Biochemist: The target is a bacterial NIF system FeS cluster assembly NifU N-terminal domain-containing protein: MRSPKHFGRMNNPTSAVCIKGPCGDEMEFYLVINDGIIEEVKFYTDGCISTIACGEVAARLAQGKSINEVLDISPGKVKQILKELPQTHSHCSILAVCTLHRAVADFLLKNKF

The starting nanobody, numbered sequentially like the target, is: QVQLVESGGGLVQTGGSLRLSCAASGRTFSIDVMGWFRQAPGKEREFVSSIILADGRTFYANSVKGRFTISRDNAKNTVYLQMNSLKAEDTAVYYCAAVNFSFPDGSHPDIVDYWGQGTQVTVSS

The two are predicted to dock like this:
């Protein structure tokens, strides 16, 4: 995969989480959130190229979106966009979207009154 | 870093044909997928067709399958959209799109890295 533009870690994010999936892959998401808008997204994973692809698509779908729009992103949408990946990649898309959603959730909990 | 220039739009009668071209320039070695979207007035930009430049696999929106054919000329960094059996509902501005990412089929506007300026296609009776 050439140049996944959202791959990597971020210094000083608004929210950052790491989730280990049932297959043993870990995924990290880093968000900059201003006024309810996702301004920057980065992700990191120790998973295979398929896991990187799922993370990249999830990040691209989230970039520039409101929190509510990000929460509407589904693993199915990620899989649909990655049509060349085998059917066994369902867990990769789930891990990516769950990690992204957890990063949003942690932000909301920190800002809950 | 990548510029996309569309050509071939115009006015055509229902049932007619047009061929759109999109030439890429700049850092074209990074482009993995090229394709076409279209936008009618007052509507959202919708996917039309895409092609993976490395292997030539093609993808089509259901509304254009069997009527439109996407092809590539990698030596010229150019993709083509052959549009046959044109209907009034094909009237739109057609945008060339490029994706710098190896796996996607290019079907969602949010994954597109570069857009062309658009070329008008008008289908009249």

Structural biologist: All structures and binding effects here come from prediction, not laboratory measurement.

Biochemist: The first candidate is S30D/I111D/D113Y. In CDR1, Ser30 grazes target Arg2. In CDR3, Ile111 lies against target Arg60 and Ile81 and hydrogen-bonds to Arg60 through its backbone, while Asp113 forms salt bridges with target Lys5 and Arg60. Do these swaps favour binding or disfavour it?

Structural biologist: They strongly disfavour predicted binding, so the starting design remains the template. No reliable pose emerges. Charging a hydrophobic contact and removing an acid from between basic residues could both hurt, but their effects can't be separated.

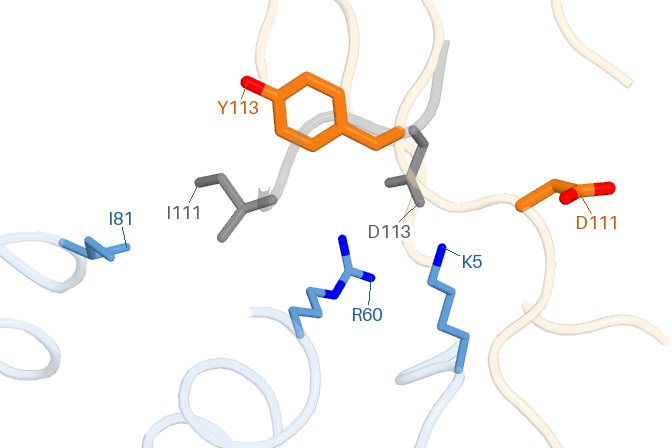
D113Y and I111D, laid onto the earlier pose, near target Lys5, Arg60 and Ile81, with old side chains gray, new ones orange and target residues blue. Dashes in these pictures mark polar contacts in a single prediction; the text counts only contacts that most of the models share.

Biochemist: In CDR2, Ile52 brushes target Glu84. In CDR3, Phe103 touches target Met1, Ile49, Ala53, Glu84 and Leu85, and Asp105 has a salt bridge to target Lys83 and a backbone bond to Ile81. Does I52S/F103Y/D105I tend to improve or spoil binding?

Structural biologist: It seems to do neither in the prediction, and the template stays. Ser52 has no lasting contact. Tyr103 rests on target Ile49, Ala53 and Leu82 and hydrogen-bonds to Ser50, while Ile105 trades its polar links for packing against target Ile81. Gains and losses may cancel.

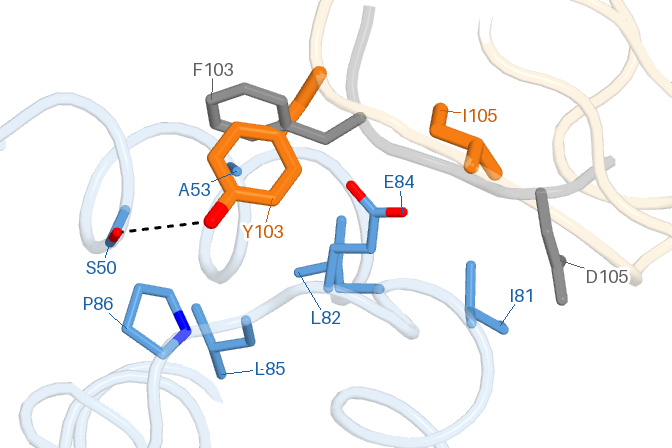
F103Y and D105I with target Ser50, Ala53, Ile81 and Leu82.

Biochemist: Take D105V alone, replacing that same partner of target Lys83 and Ile81. Is its effect on affinity enhancing, neutral or detrimental?

Structural biologist: Enhancing, by prediction, and it becomes the template. Val105 leans on target Ile81. The neighbouring binder Pro104 gains a backbone bond to target Lys83 and contact with Glu84, though binder Phe101 loses target Arg60. An uncharged side chain probably suits the hydrophobic Ile81 well enough to outweigh the salt bridge.

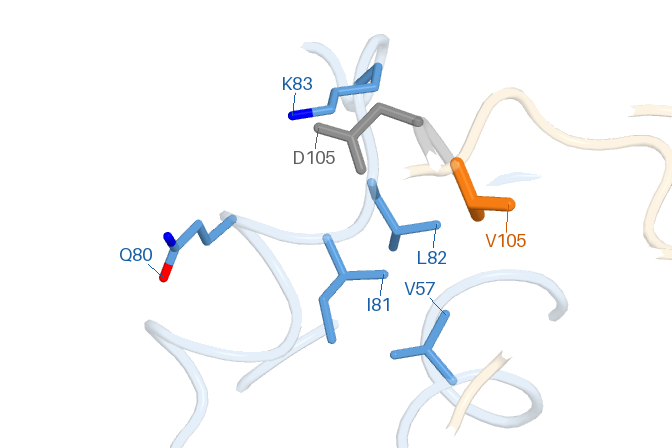
D105V beside target Ile81, Leu82 and Lys83.

Biochemist: Phe29 in CDR1 only skims target Arg2. Does F29S bind more tightly than the template?

Structural biologist: No, it is predicted to bind about as tightly, so we keep the template. Ser29 makes no persistent contact. Binder Arg57 settles against target Glu84, and binder His108 loses a hydrogen bond to target Lys77. The ring apparently contributes little to the interface.

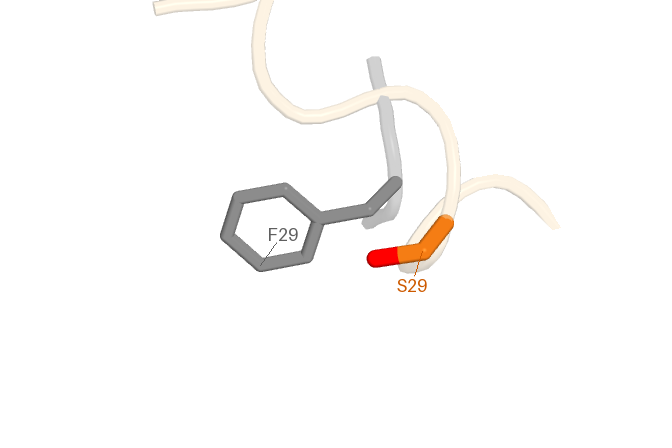
F29S, with no target residue close enough to draw.

Biochemist: Phe59 in CDR2 rests against target Lys83, and Pro104 has its new contacts with target Lys83 and Glu84. Does F59M/P104Q reduce binding?

Structural biologist: Yes, it reduces predicted binding, and is dropped. Met59 still touches target Lys83 and Gln104 still touches Glu84, but the backbone bond at 104 disappears. That loss may matter, as may replacing the aromatic ring.

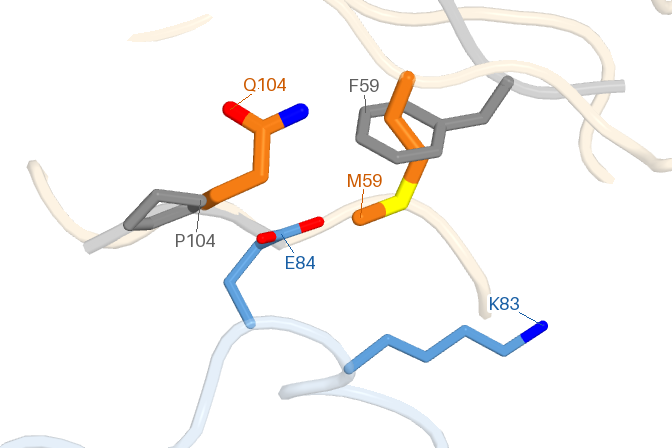
P104Q and F59M with target Lys83 and Glu84.

Biochemist: I52D/A54G/P104V replaces that proline too, along with Ile52 and Ala54, CDR2 residues with no regular contact in this template. Does it favour binding or disfavour it?

Structural biologist: It favours predicted binding, giving a new template. Asp52 and the binder's existing Asp55 form salt bridges with target Lys83, while Gly54 remains out of contact. Val104 meets target Ile81, and binder Phe103 and Val105 gain backbone bonds to target Lys83 and Ile81 respectively. Some contacts go, including Phe103's with target Leu82 and Glu84. Charge pairing and a better-seated CDR3 plausibly help, but no single swap can take the credit.

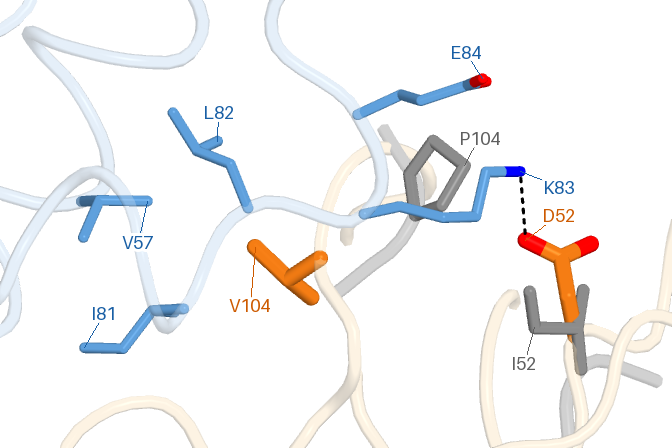
P104V and I52D with target Ile81, Lys83 and Glu84.

Biochemist: Arg57 in CDR2 forms a salt bridge with target Glu84, and Ser102 in CDR3 grazes target Lys83. Does R57S/S102P tend to improve or spoil binding?

Structural biologist: It tends to improve it in the prediction, and both swaps enter the template. The bridge is gone and both new residues merely brush target Lys83, so the contacts don't explain the gain. Perhaps proline stiffens the loop, or removing a positive charge near that lysine helps.

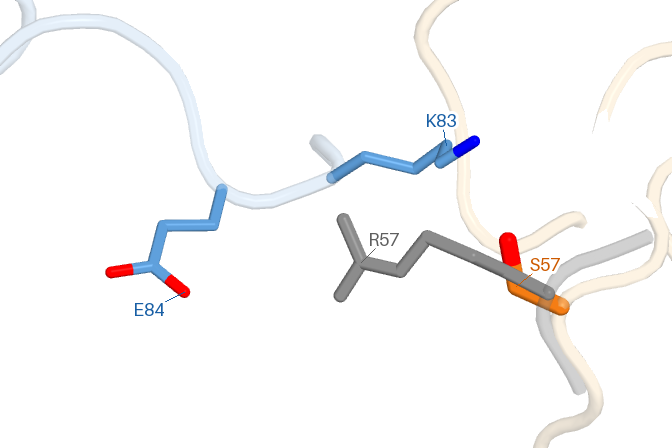
R57S near target Lys83 and Glu84.

Biochemist: Binder Asp55 pairs with target Lys83. Would you class D55W as enhancing, neutral or detrimental?

Structural biologist: Detrimental to predicted affinity, so Asp55 stays. Trp55 finds no stable partner, although binder Asp52 and Pro102 add contacts with target Lys83. A bulky neutral ring seems a poor replacement for a small acid beside this lysine.

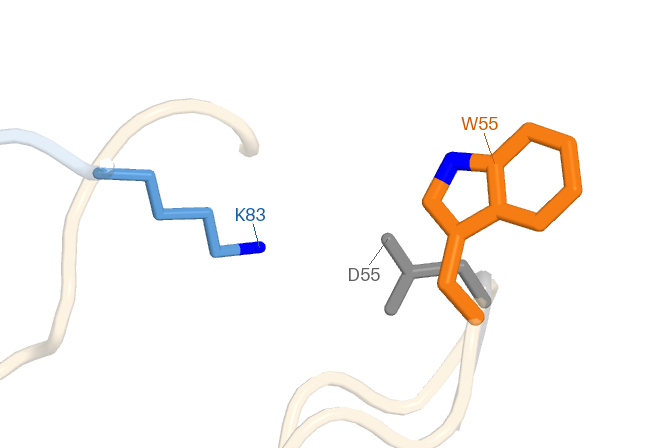
D55W near target Lys83.

Biochemist: D55F/G106Y/D110T changes that aspartate and two CDR3 residues. Gly106 skims target Ile81, while Asp110 touches target Leu61 and pairs with Lys65. Does this candidate bind more tightly than the template?

Structural biologist: No, far less tightly by prediction, and it is set aside. Neither new ring engages the target, and Thr110 only brushes target Arg60, Leu61 and Lys65. Giving up charge pairs in separate loops is a likely cost.

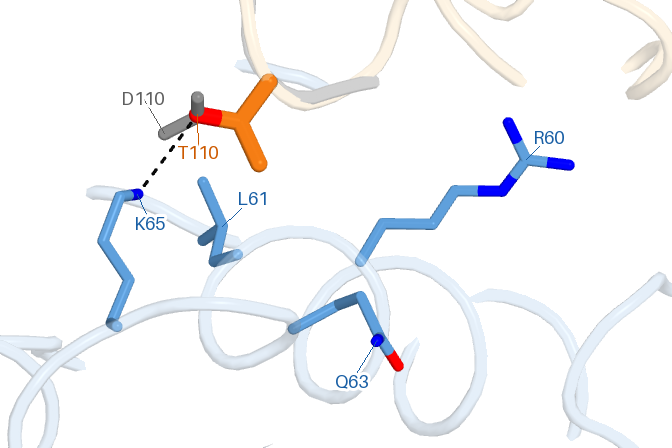
D110T with target Arg60, Leu61 and Lys65.

Biochemist: Val105 now has a backbone bond to target Ile81 and lies against Lys83. Does V105Y reduce binding?

Structural biologist: No, predicted binding holds, and the template keeps valine. Tyr105 retains both interactions and adds target Leu82, while binder Phe103 reaches target Leu85. Binder Asp55 and Phe59 lose their hold on target Lys83, so the extra packing may compensate. The Asp55 bridge is apparently not indispensable.

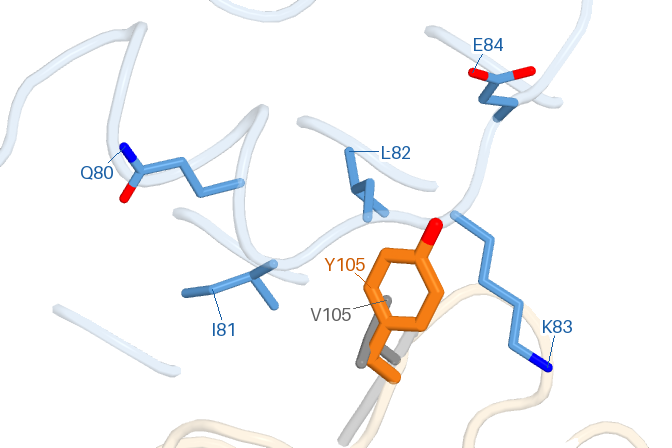
V105Y with target Ile81, Leu82 and Lys83.

Biochemist: Ser30 now makes a backbone hydrogen bond to target Arg2, Phe59 rests on target Lys83, and Asp113 bridges target Lys5 and Arg60. Does S30V/F59Y/D113V favour binding or disfavour it?

Structural biologist: It heavily disfavours predicted binding, leaving the template unchanged. The nanobody can't be placed with confidence. Valine cannot balance those positive charges, which makes 113 a suspect, though the other swaps may contribute.

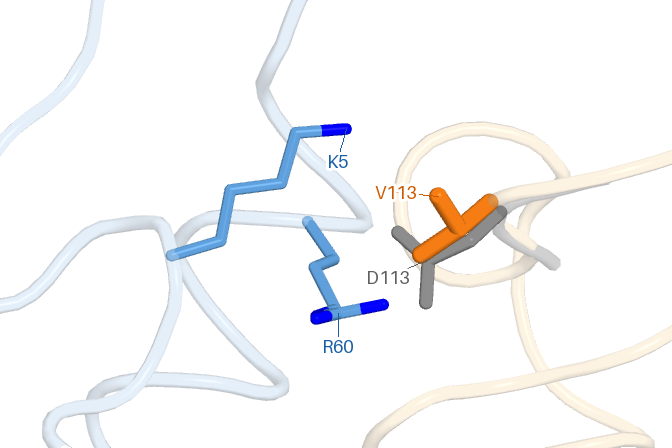
D113V, laid onto the earlier pose, near target Lys5 and Arg60.

Biochemist: His108 in CDR3 nestles against target Leu61, Lys77 and Ile81. Gly106 is at the edge of target Ile81, and Asp113 has its bridges. Does G106K/H108Y/D113A tend to improve or spoil binding?

Structural biologist: It tends to spoil it badly in the prediction, so none of it is kept. Again there is no trustworthy pose. Losing the acid while adding a lysine probably suits this basic surface poorly, and tyrosine might crowd the histidine's site.

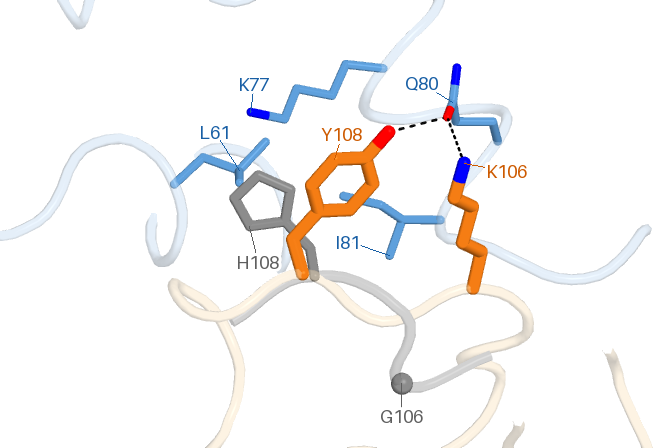
H108Y and G106K with target Leu61, Lys77, Gln80 and Ile81.

Biochemist: Phe101 in CDR3 sits against target Pro4 and the helical residues Ala53 and Glu56. F101W/V105Y also replaces the valine beside target Ile81 and Lys83. Enhancing, neutral or detrimental?

Structural biologist: Strongly detrimental to predicted affinity, and the template stands. Trp101 leaves target Pro4 and reaches Val57 and Leu82. Binder Phe103 loses target Ala53, Tyr105 lacks the backbone bond to target Ile81, and binder Asp55 and Phe59 again release target Lys83. Since V105Y alone is neutral, I suspect the larger ring at 101, or the pairing, displaces the loop.

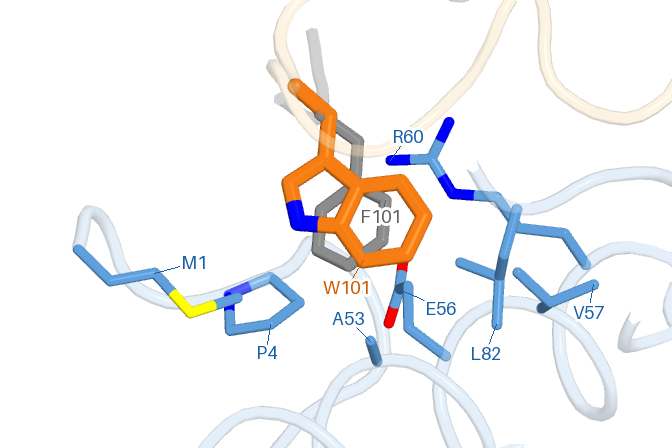
F101W with target Pro4, Ala53, Glu56, Val57 and Leu82.

Biochemist: S30D/D55H/D113T alters the partners of target Arg2, of Lys83, and of Lys5 and Arg60, respectively. Does it bind more tightly than the template?

Structural biologist: No, it is predicted to bind much less tightly, and isn't adopted. Asp30 keeps the backbone bond and adds packing against target Arg2. His55 is out of contact, and Thr113 just grazes target Arg60. The missing salt bridges probably outweigh anything gained at 30.

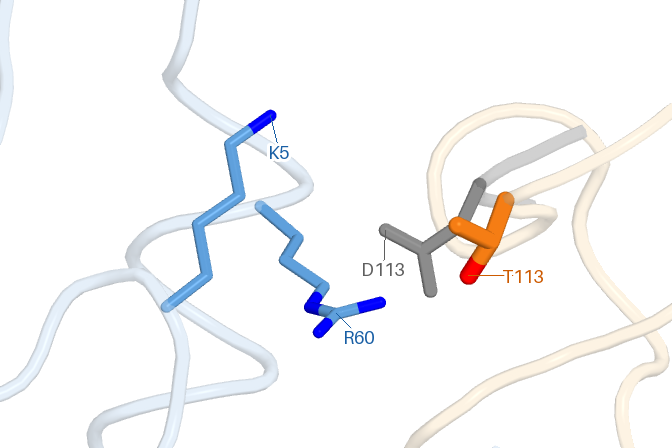
D113T near target Lys5 and Arg60.

Biochemist: In CDR3, Asn100 lightly touches target Arg60, and Ser107 brushes target Gln80 and Ile81. Does N100D/S107F reduce binding?

Structural biologist: Yes, predicted binding falls, so we stay with the template. Asp100 gains a salt bridge to target Arg2 and a backbone bond to Arg60, while Phe107 has no dependable contact. The contacts don't account for the decline, but a new salt bridge evidently guarantees nothing.

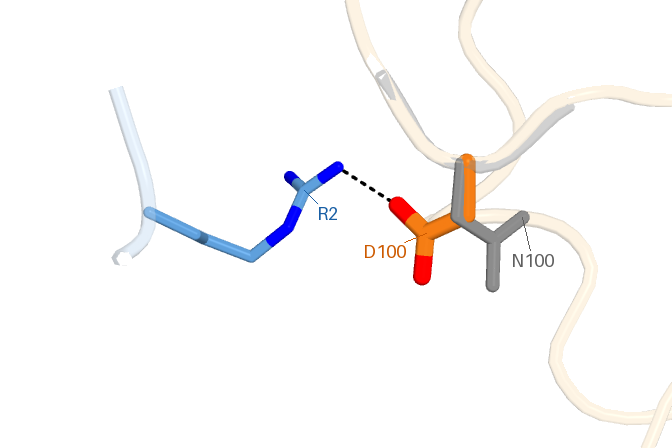
N100D beside target Arg2.

Biochemist: F101K changes only the ring against target Pro4, Ala53 and Glu56. Does it favour binding or disfavour it?

Structural biologist: It sharply disfavours predicted binding, and Phe101 stays. No convincing pose remains. Lysine could in principle pair with target Glu56, but it removes a flat hydrophobic surface and brings positive charge near target Arg60, which probably costs more.

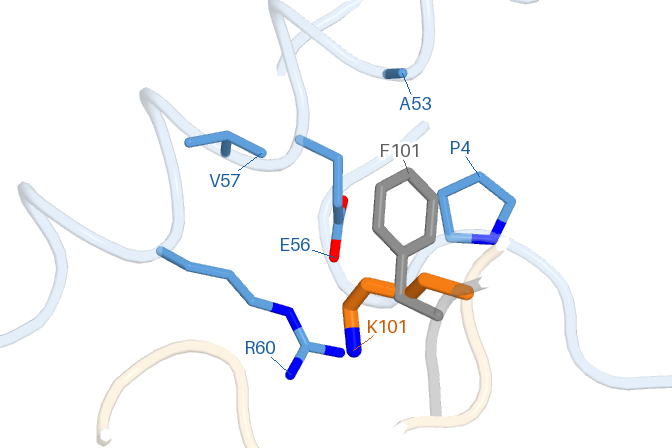
F101K with target Pro4, Ala53, Glu56, Val57 and Arg60.

Biochemist: F101W/D110N replaces that ring and the aspartate touching target Leu61 and Lys65. Does it tend to improve or spoil binding?

Structural biologist: It tends to spoil predicted binding severely, and is discarded. Trp101 contacts target Ala53, Glu56 and Val57, again without Pro4. Asn110 hydrogen-bonds to the target backbone at Arg60 and Leu61 but loses the Lys65 bridge. Either an oversized ring or the missing charge could be responsible.

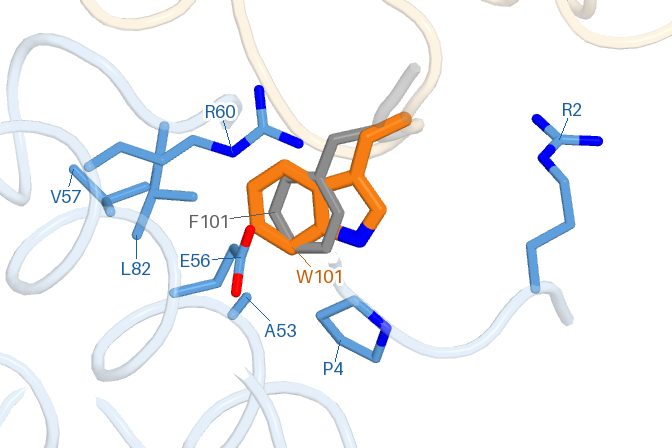
F101W with target Pro4, Ala53, Glu56 and Val57.

Biochemist: F101Y/I111L/D113T alters the same ring, the isoleucine against target Arg60 and Ile81, and the acid bridging target Lys5 and Arg60. Enhancing, neutral or detrimental?

Structural biologist: Very detrimental, by prediction, so the template holds. No credible pose is found. The first two swaps are chemically modest, but all three border target Arg60 and may disturb it together. Every candidate lacking Asp113 fares much worse, though none changes it alone.

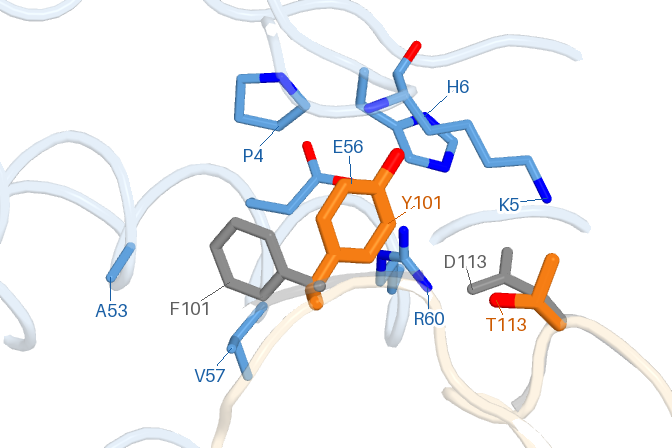
F101Y and D113T, laid onto the earlier pose, with target Pro4, Lys5, Ala53, Glu56 and Arg60.

Biochemist: Which design comes out best overall?

Structural biologist: The one carrying I52D/A54G/R57S/S102P/P104V/D105V, with a confidently modelled interface and far better predicted binding than the start: QVQLVESGGGLVQTGGSLRLSCAASGRTFSIDVMGWFRQAPGKEREFVSSIDLGDGSTFYANSVKGRFTISRDNAKNTVYLQMNSLKAEDTAVYYCAAVNFPFVVGSHPDIVDYWGQGTQVTVSS

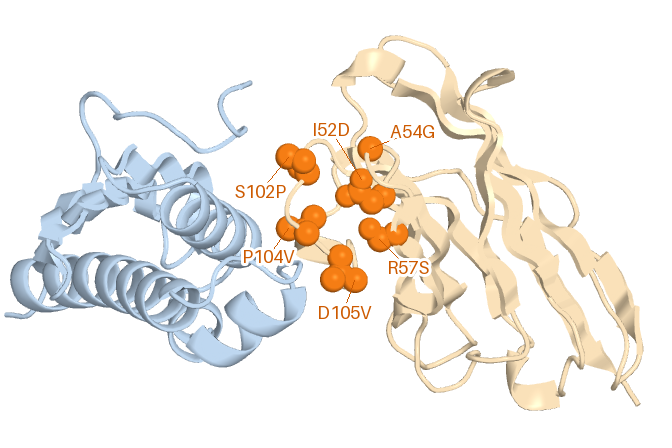
The final complex, with the target pale blue, the binder pale orange and side chains that differ from the start as orange spheres.

Biochemist: What does this target want from a binder?

Structural biologist: The predictions favour hydrophobic CDR3 contacts on the target's helices, surrounded by acids. Binder Phe101 and Phe103 cover the patch around target Ala53, and Val104, His108 and Ile111 gather around target Ile81. Backbone bonds from binder 103 and 105 hold target Lys83 and Ile81. Position 105 does better with valine than aspartate, and tolerates tyrosine.

Among the binder's acids, Asp113 meets target Lys5 and Arg60, Asp110 meets target Lys65, Asp52 and Asp55 meet target Lys83, and Asp32 meets target Arg2. The predictions argue against lysine at 101 and tryptophan at 55. On evidence from combined swaps, they also argue against larger rings at 101 and against removing the charge at 110 or 113.